Fitting a nanobody to a HicB-like antitoxin domain

The site on this target, a HicB-like antitoxin domain-containing protein from Lactobacillaceae, mixes acidic side chains, nonpolar patches and exposed backbone across helices, strands and loops. A binder has to cover the nonpolar surface without leaving nearby polar groups stripped of water and short of partners. No experiments stand behind what follows: structures and binding effects alike are computational predictions.

Target sequence: MKKPNVVSYPAIFDNQNNEGYYTVTFPDIPDTVSQGKTLEEAIHEAPDAIAIALPDYEKYPHSSDIQQIQAKNPDKIVRMVSVNMNAKM

Starting nanobody (VHH, 122 residues): QVQLQESGGGLVQAGGSLRLSCAASGTTSNIYSMGWYRQAPGKEREFVATIFPGGVTNYADSVKGRFTISRDNAKNTVYLQMNSLKPEDTAVYYCAVKVLLDPSSGIAPKYWGQGTQVTVSS

Predicted structure:
Amino acid sequence: MKKPNVVSYPAIFDNQNNEGYYTVTFPDIPDTVSQGKTLEEAIHEAPDAIAIALPDYEKYPHSSDIQQIQAKNPDKIVRMVSVNMNAKM
Amino acid sequence: QVQLQESGGGLVQAGGSLRLSCAASGTTSNIYSMGWYRQAPGKEREFVATIFPGGVTNYADSVKGRFTISRDNAKNTVYLQMNSLKPEDTAVYYCAVKVLLDPSSGIAPKYWGQGTQVTVSS
């Protein structure tokens, strides 16, 4: 089975404690994280967090349904984040 | 290379507490993340908690509110404070670290400790 060149995962963007930044977590990839000073920066930086984590997995984690993730996080921003794994080689 | 030594495991009654420690030695200046995983007999190893630079943490849902991860950067040591322990927390707990070897390529190998047994009796 071929690994896909582009993978996508839902990400949760949390402006924790109004500390002037966003923390980005991934329900399907719990051992990675990213940050950004603004939502726009956090979205821009989020693909690298996926790319650093996925090589640890023999099989890539399943990508959850974004609507189910948003339902569990009604007060947070949830977006799909895509990364081209070949571009990181 | 990084060497990891866990300690603090043992036998405890349900509702009790334990504190795990993991000391990292060797080439520790480039540690990206430090974390804890666990594996019960006959089950796959599962994520428990991770701490990142700047103090950002993440936890498995099953341990949120009961477990706290922290690190002492001067000692290159990560801790897991485990409160309100339940029989289902029984497992071998493994320390793991990722070392960022090449920021431009994102190469970050993961190193594992040998594990420490935690047993929670009812």

Numbering runs sequentially along each chain, without an antibody numbering scheme. Each variant carries one mutation and is compared with the reference, the best design up to that point.

For the variant with proline in place of the binder's Tyr32, predicted affinity falls sharply, and the starting design remains the reference. This CDR1 tyrosine rests on the target's helical Ile52. With proline, the model cannot place the binder reliably, so there are no new contacts to read. Proline removes the aromatic surface and restricts the backbone, and either could be responsible.

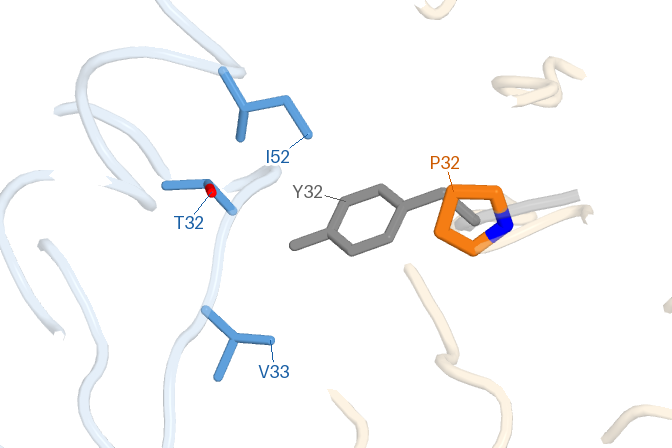
Proline in place of Tyr32, overlaid on the reference pose near target Thr32, Val33 and Ile52, with the old side chain gray, the new one orange and target residues blue. Here and below, any dashes link polar atoms that lie close in one sampled model; some don't hold up in repeat predictions, and the text doesn't count them.

Alanine in place of Val56, in the binder's CDR2, makes for a better predicted binder and becomes the reference. Valine only grazes the target's Thr23, Val33 and Gln35. Alanine settles against Val33 and Gln35, and its backbone forms a hydrogen bond to Gln35. Elsewhere, the binder's Thr50, Asn58 and Lys98 gain packing against target Asp31, Thr25 and Ile52, respectively. The smaller side chain probably lets CDR2 draw closer to the target's strand.

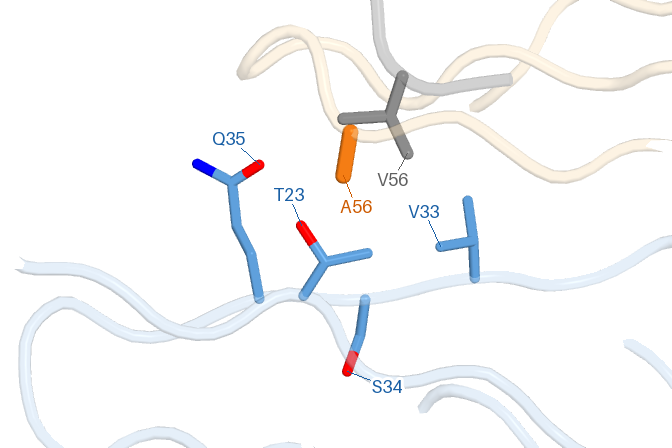
Alanine in place of Val56, with target Thr23, Val33, Ser34 and Gln35.

With leucine in place of the binder's Lys98, the modelled association deteriorates badly, and the mutation is dropped. This CDR3 lysine lies against the target's Ile52, donates a hydrogen bond to its backbone and forms a salt bridge with target Asp56. Leucine could supply nonpolar contact but neither polar interaction, which may be why no dependable pose emerges.

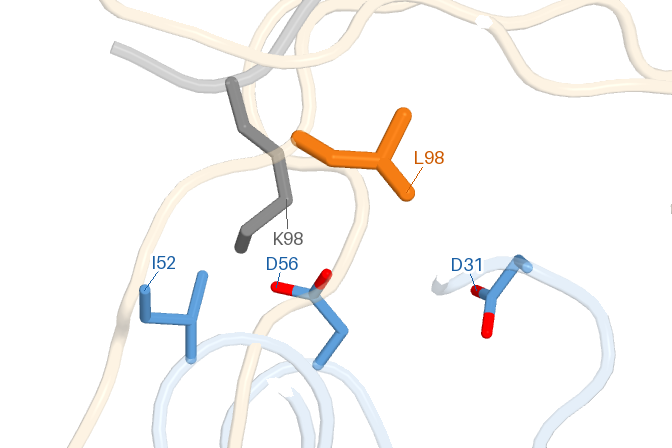
Leucine in place of Lys98, overlaid on the reference pose near target Asp31, Ile52 and Asp56.

Arginine in place of the same Lys98 also brings a large predicted loss in complex formation, so lysine stays. The positive charge is preserved, yet the binder's position becomes uncertain. Charge alone is evidently insufficient. Lysine's compact ammonium group may reach both the target's Ile52 backbone and Asp56 in a way that the broad, flat guanidinium cannot.

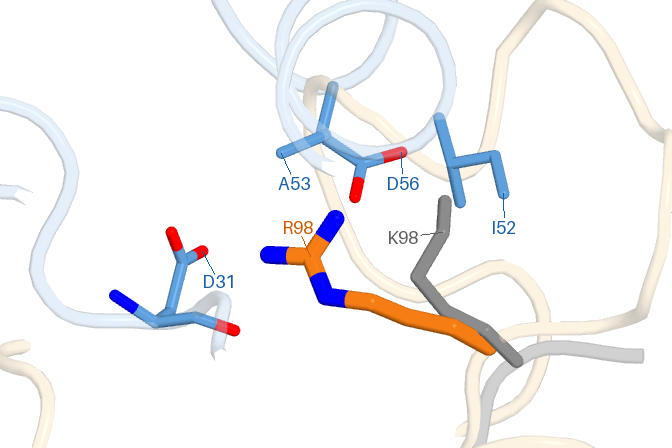
Arginine in place of Lys98, overlaid on the reference pose near target Asp31, Ile52, Ala53 and Asp56.

With glutamate in place of the binder's Phe52, the complex is predicted to form far less readily, and the reference stands. The CDR2 phenylalanine covers the target's Val33, while the variant has no trustworthy pose. A carboxylate is a poor partner for valine, and burying it near the target's Asp31 would probably be costly.

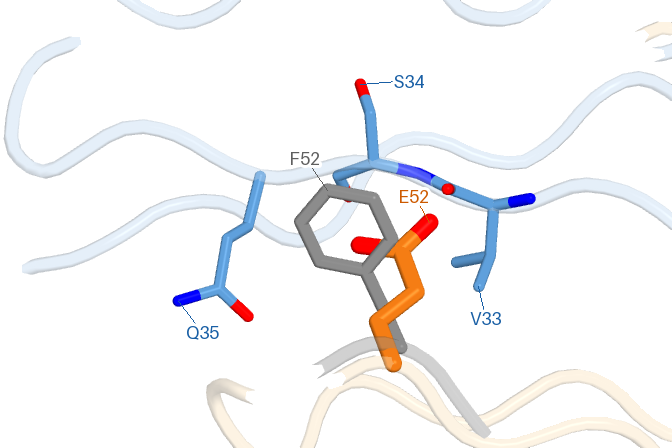
Glutamate in place of Phe52, overlaid on the reference pose near target Val33, Ser34 and Gln35.

For arginine in place of the binder's Ser104, computed affinity drops steeply, and serine is kept. This CDR3 residue only brushes the target's Lys88, and so light a contact does not explain why the variant fails to settle into a convincing complex. Repulsion from that lysine or a disturbed loop shape is possible.

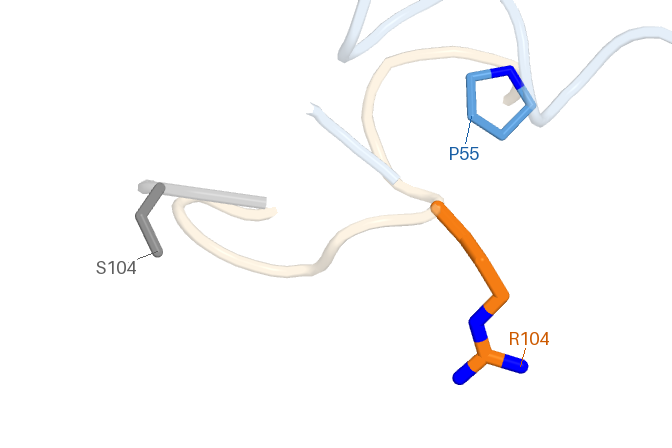
Arginine in place of Ser104, overlaid on the reference pose near target Pro55.

Tyrosine in place of the binder's Thr50 makes for a much worse binder in the model and is discarded. The CDR2 threonine sits against the target's Asp31, in the loop also met by binder framework residues Tyr37 and Phe47. The variant yields no reliable arrangement, plausibly because a large ring crowds an already occupied part of the interface.

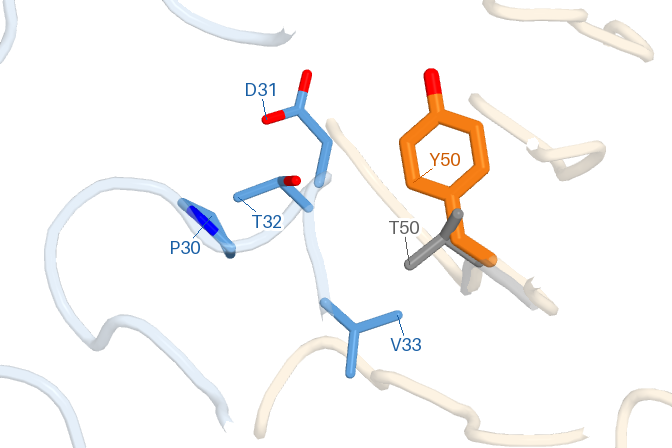
Tyrosine in place of Thr50, overlaid on the reference pose near target Pro30, Asp31, Thr32 and Val33.

With isoleucine in place of the binder's Phe52, the predicted association improves greatly, and this variant becomes the reference. Phenylalanine in the preceding reference packs only against the target's Val33. Isoleucine keeps that contact and extends along Ser34 and Gln35. Although smaller, it touches more of the strand, which suggests that its branched shape suits this surface better than a flat ring.

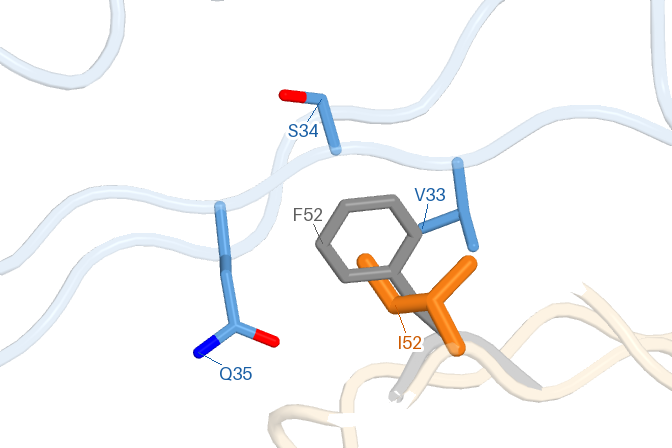
Isoleucine in place of Phe52, with target Val33, Ser34 and Gln35.

Arginine in place of the binder's Lys110 makes no appreciable difference to computed complex formation, so lysine is retained. At this CDR3 position, both residues form salt bridges with the target's Asp31 and Asp56. Arginine adds some packing against Asp56 without evident benefit. Unlike position 98, this one seems to accept either shape of cation.

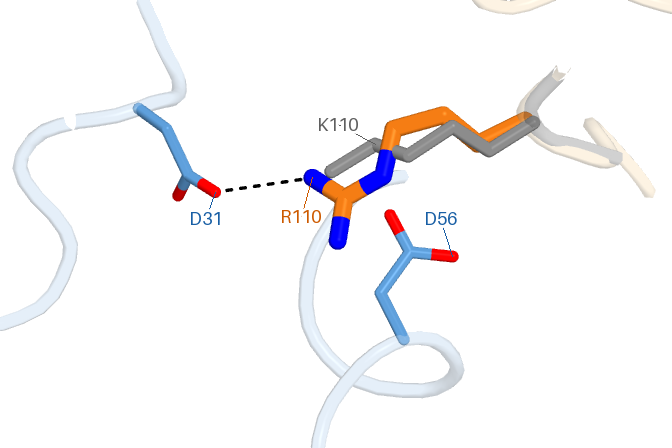
Arginine in place of Lys110, with target Asp31 and Asp56.

With leucine in place of the binder's new Ile52, the modelled complex forms much less readily, and isoleucine stays. Leucine still meets the target's Val33 and Ser34 but loses Gln35, and the binder's Thr50 loses its contact with target Asp31. Since the two side chains are isomers, shape is the likely cause: branching next to the backbone appears to seat this part of CDR2 better.

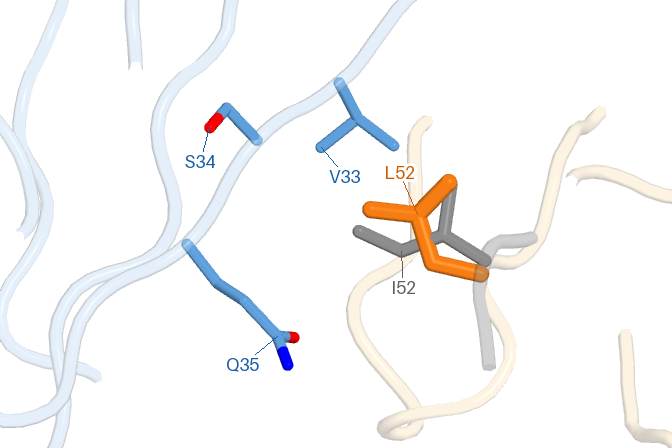
Leucine in place of Ile52, with target Val33, Ser34 and Gln35.

For threonine in place of the binder's Ser105, predicted affinity stays about level, and the reference is unchanged. Serine in this CDR3 position skims the target's Lys88, whereas threonine makes firmer contact. An extra methyl group against a flexible lysine probably buries too little surface to matter.

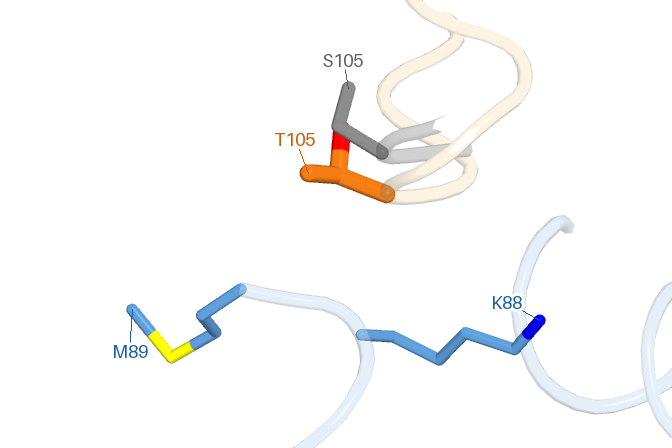
Threonine in place of Ser105, with target Lys88 and Met89.

Serine in place of the binder's Lys98 makes for a far worse predicted binder, again without a credible pose, and is set aside. Serine is uncharged and probably too short to reproduce lysine's contacts with the target's Ile52 and Asp56. Taken with leucine and arginine, this suggests that the position needs reach, charge and a compact tip together.

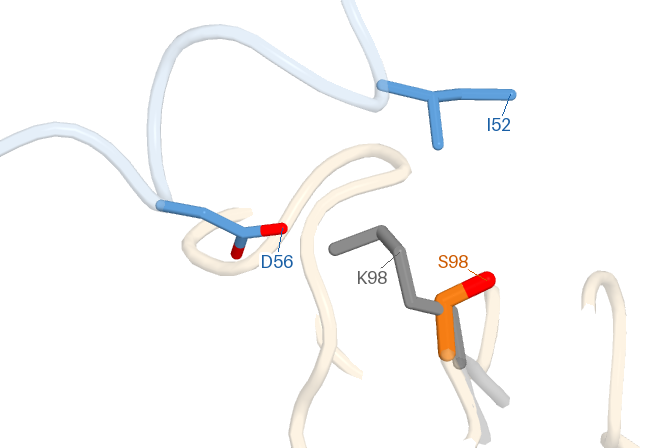
Serine in place of Lys98, overlaid on the reference pose near target Ile52 and Asp56.

With leucine in place of the binder's Gly106, the computed association improves, and the mutation joins the reference. Glycine leaves this part of CDR3 in only glancing contact with the target's Ile52. Leucine nestles against Asp48, Ile52 and Lys88, while the binder's Ala56 gains contact with target Thr23. The new side chain likely fills vacant space, covering the isoleucine and the hydrocarbon portions of its charged neighbours.

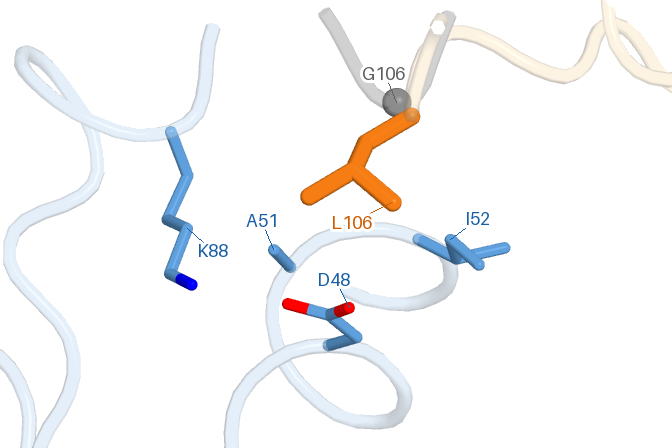
Leucine in place of Gly106, with target Asp48, Ala51, Ile52 and Lys88.

Tryptophan in place of the binder's Leu100 leaves predicted complex formation essentially unchanged and is not carried forward. The CDR3 leucine hardly reaches the target's Ile52. Tryptophan does lie against it, but the binder's Ala56 loses contact with target Thr23. These changes may cancel, or Ile52 may already be well enough covered.

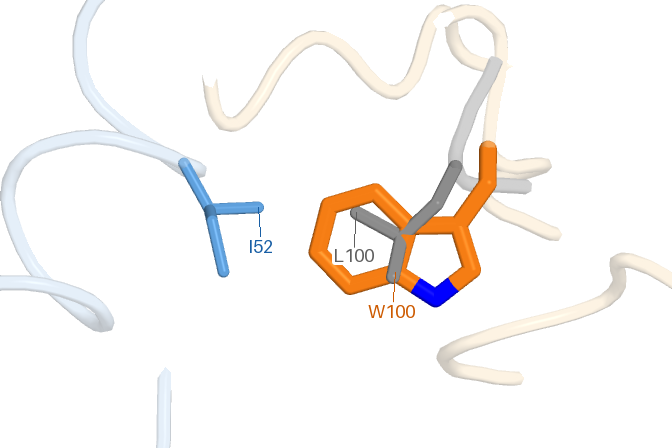
Tryptophan in place of Leu100, with target Ile52.

With tyrosine in place of the binder's Gly55, the complex is expected to form far less readily, so glycine remains. This CDR2 residue lightly touches the target's Tyr21 and Gln35, and the variant cannot be placed with confidence. The ring may have no room here, or the turn may need backbone angles that glycine adopts most easily.

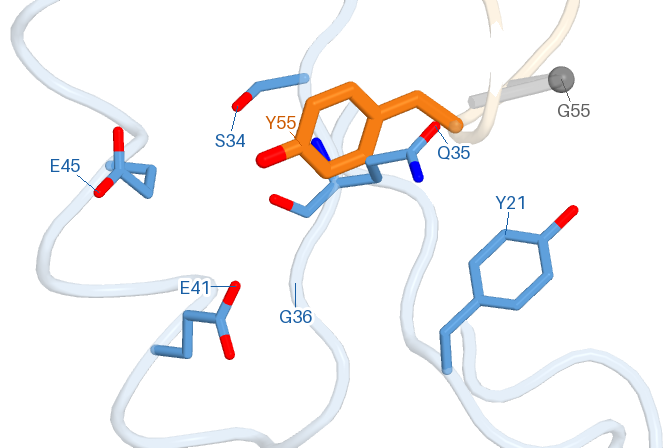
Tyrosine in place of Gly55, overlaid on the reference pose near target Tyr21, Ser34, Gln35, Gly36, Glu41 and Glu45.

For isoleucine in place of the binder's Val99, modelled affinity holds roughly steady, and valine is kept. Neither residue makes a persistent contact with the target from this CDR3 position, consistent with a conservative mutation that leaves the interface alone.

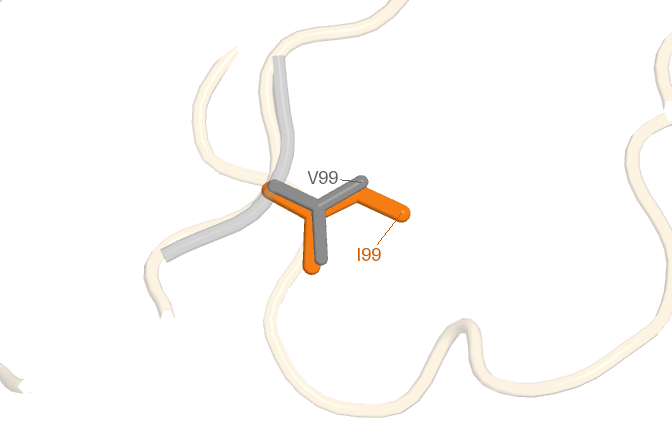
Isoleucine in place of Val99, with no target residue close enough to be drawn.

Aspartate in place of the binder's Gly54 makes for a much poorer predicted binder and is rejected. Like its neighbour in CDR2, this glycine just grazes the target's Tyr21 and Gln35. The variant has no dependable pose to show the cause, but aspartate could strain the turn or bring an unwelcome negative charge toward an acidic target.

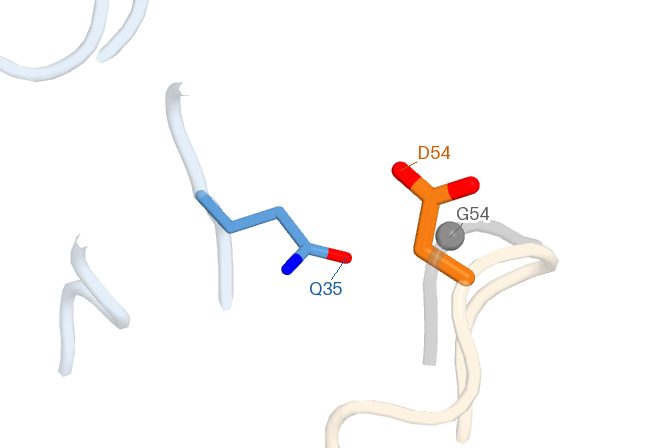
Aspartate in place of Gly54, overlaid on the reference pose near target Gln35.

With phenylalanine in place of the binder's Thr50, the predicted association deteriorates, and threonine stays. The ring keeps threonine's contacts with the target's Asp31 and Val33 and adds Thr32. The binder's Ala56 meanwhile trades target Thr23 for Val33, hinting that CDR2 has shifted. Both aromatic residues tried here may simply be too bulky. Tyrosine's larger loss came on an earlier reference, so it cannot be assigned to the hydroxyl alone.

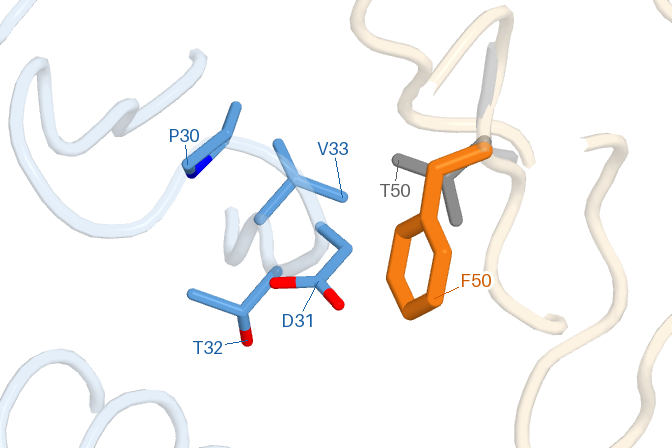
Phenylalanine in place of Thr50, with target Pro30, Asp31, Thr32 and Val33.

The best design overall carries isoleucine in place of Phe52, alanine in place of Val56 and leucine in place of Gly106. It is predicted to bind far better than the start, and its interface is modelled with confidence.

Final sequence: QVQLQESGGGLVQAGGSLRLSCAASGTTSNIYSMGWYRQAPGKEREFVATIIPGGATNYADSVKGRFTISRDNAKNTVYLQMNSLKPEDTAVYYCAVKVLLDPSSLIAPKYWGQGTQVTVSS

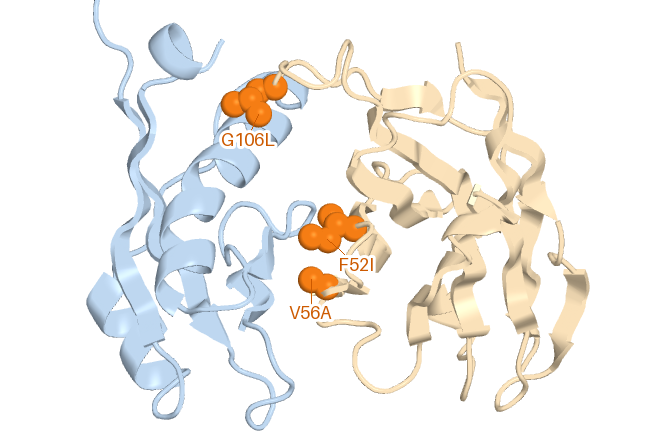
The whole final complex, with the target pale blue, the binder pale orange and side chains that differ from the start as orange spheres.

Along the target's Val33 to Gln35 stretch, the predictions favor a compact, closely fitted CDR2: isoleucine at binder position 52, alanine at 56 with its backbone hydrogen bond to Gln35, and glycines at 54 and 55. At the target's Pro30 and Asp31 loop, they favor the small binder Thr50 over an aromatic ring. The binder's Tyr37 and Asn58 supply hydrogen bonds to that loop and Phe47 supplies packing, though these residues are untested by mutation.

Around the target's Ile52, the predictions favor cover from binder Tyr32 and Leu106, with lysine specifically at 98 to link the Ile52 backbone and target Asp56. Either lysine or arginine serves at binder position 110, whose salt bridge in the final design is to Asp56. They disfavor proline at binder position 32, glutamate or leucine at 52, aspartate at 54, tyrosine at 55 and arginine at 104, and show no clear reward for extra bulk at 99, 100 or 105. The predicted gains come from nonpolar side chains matched to the available space, with the key polar contacts left in place.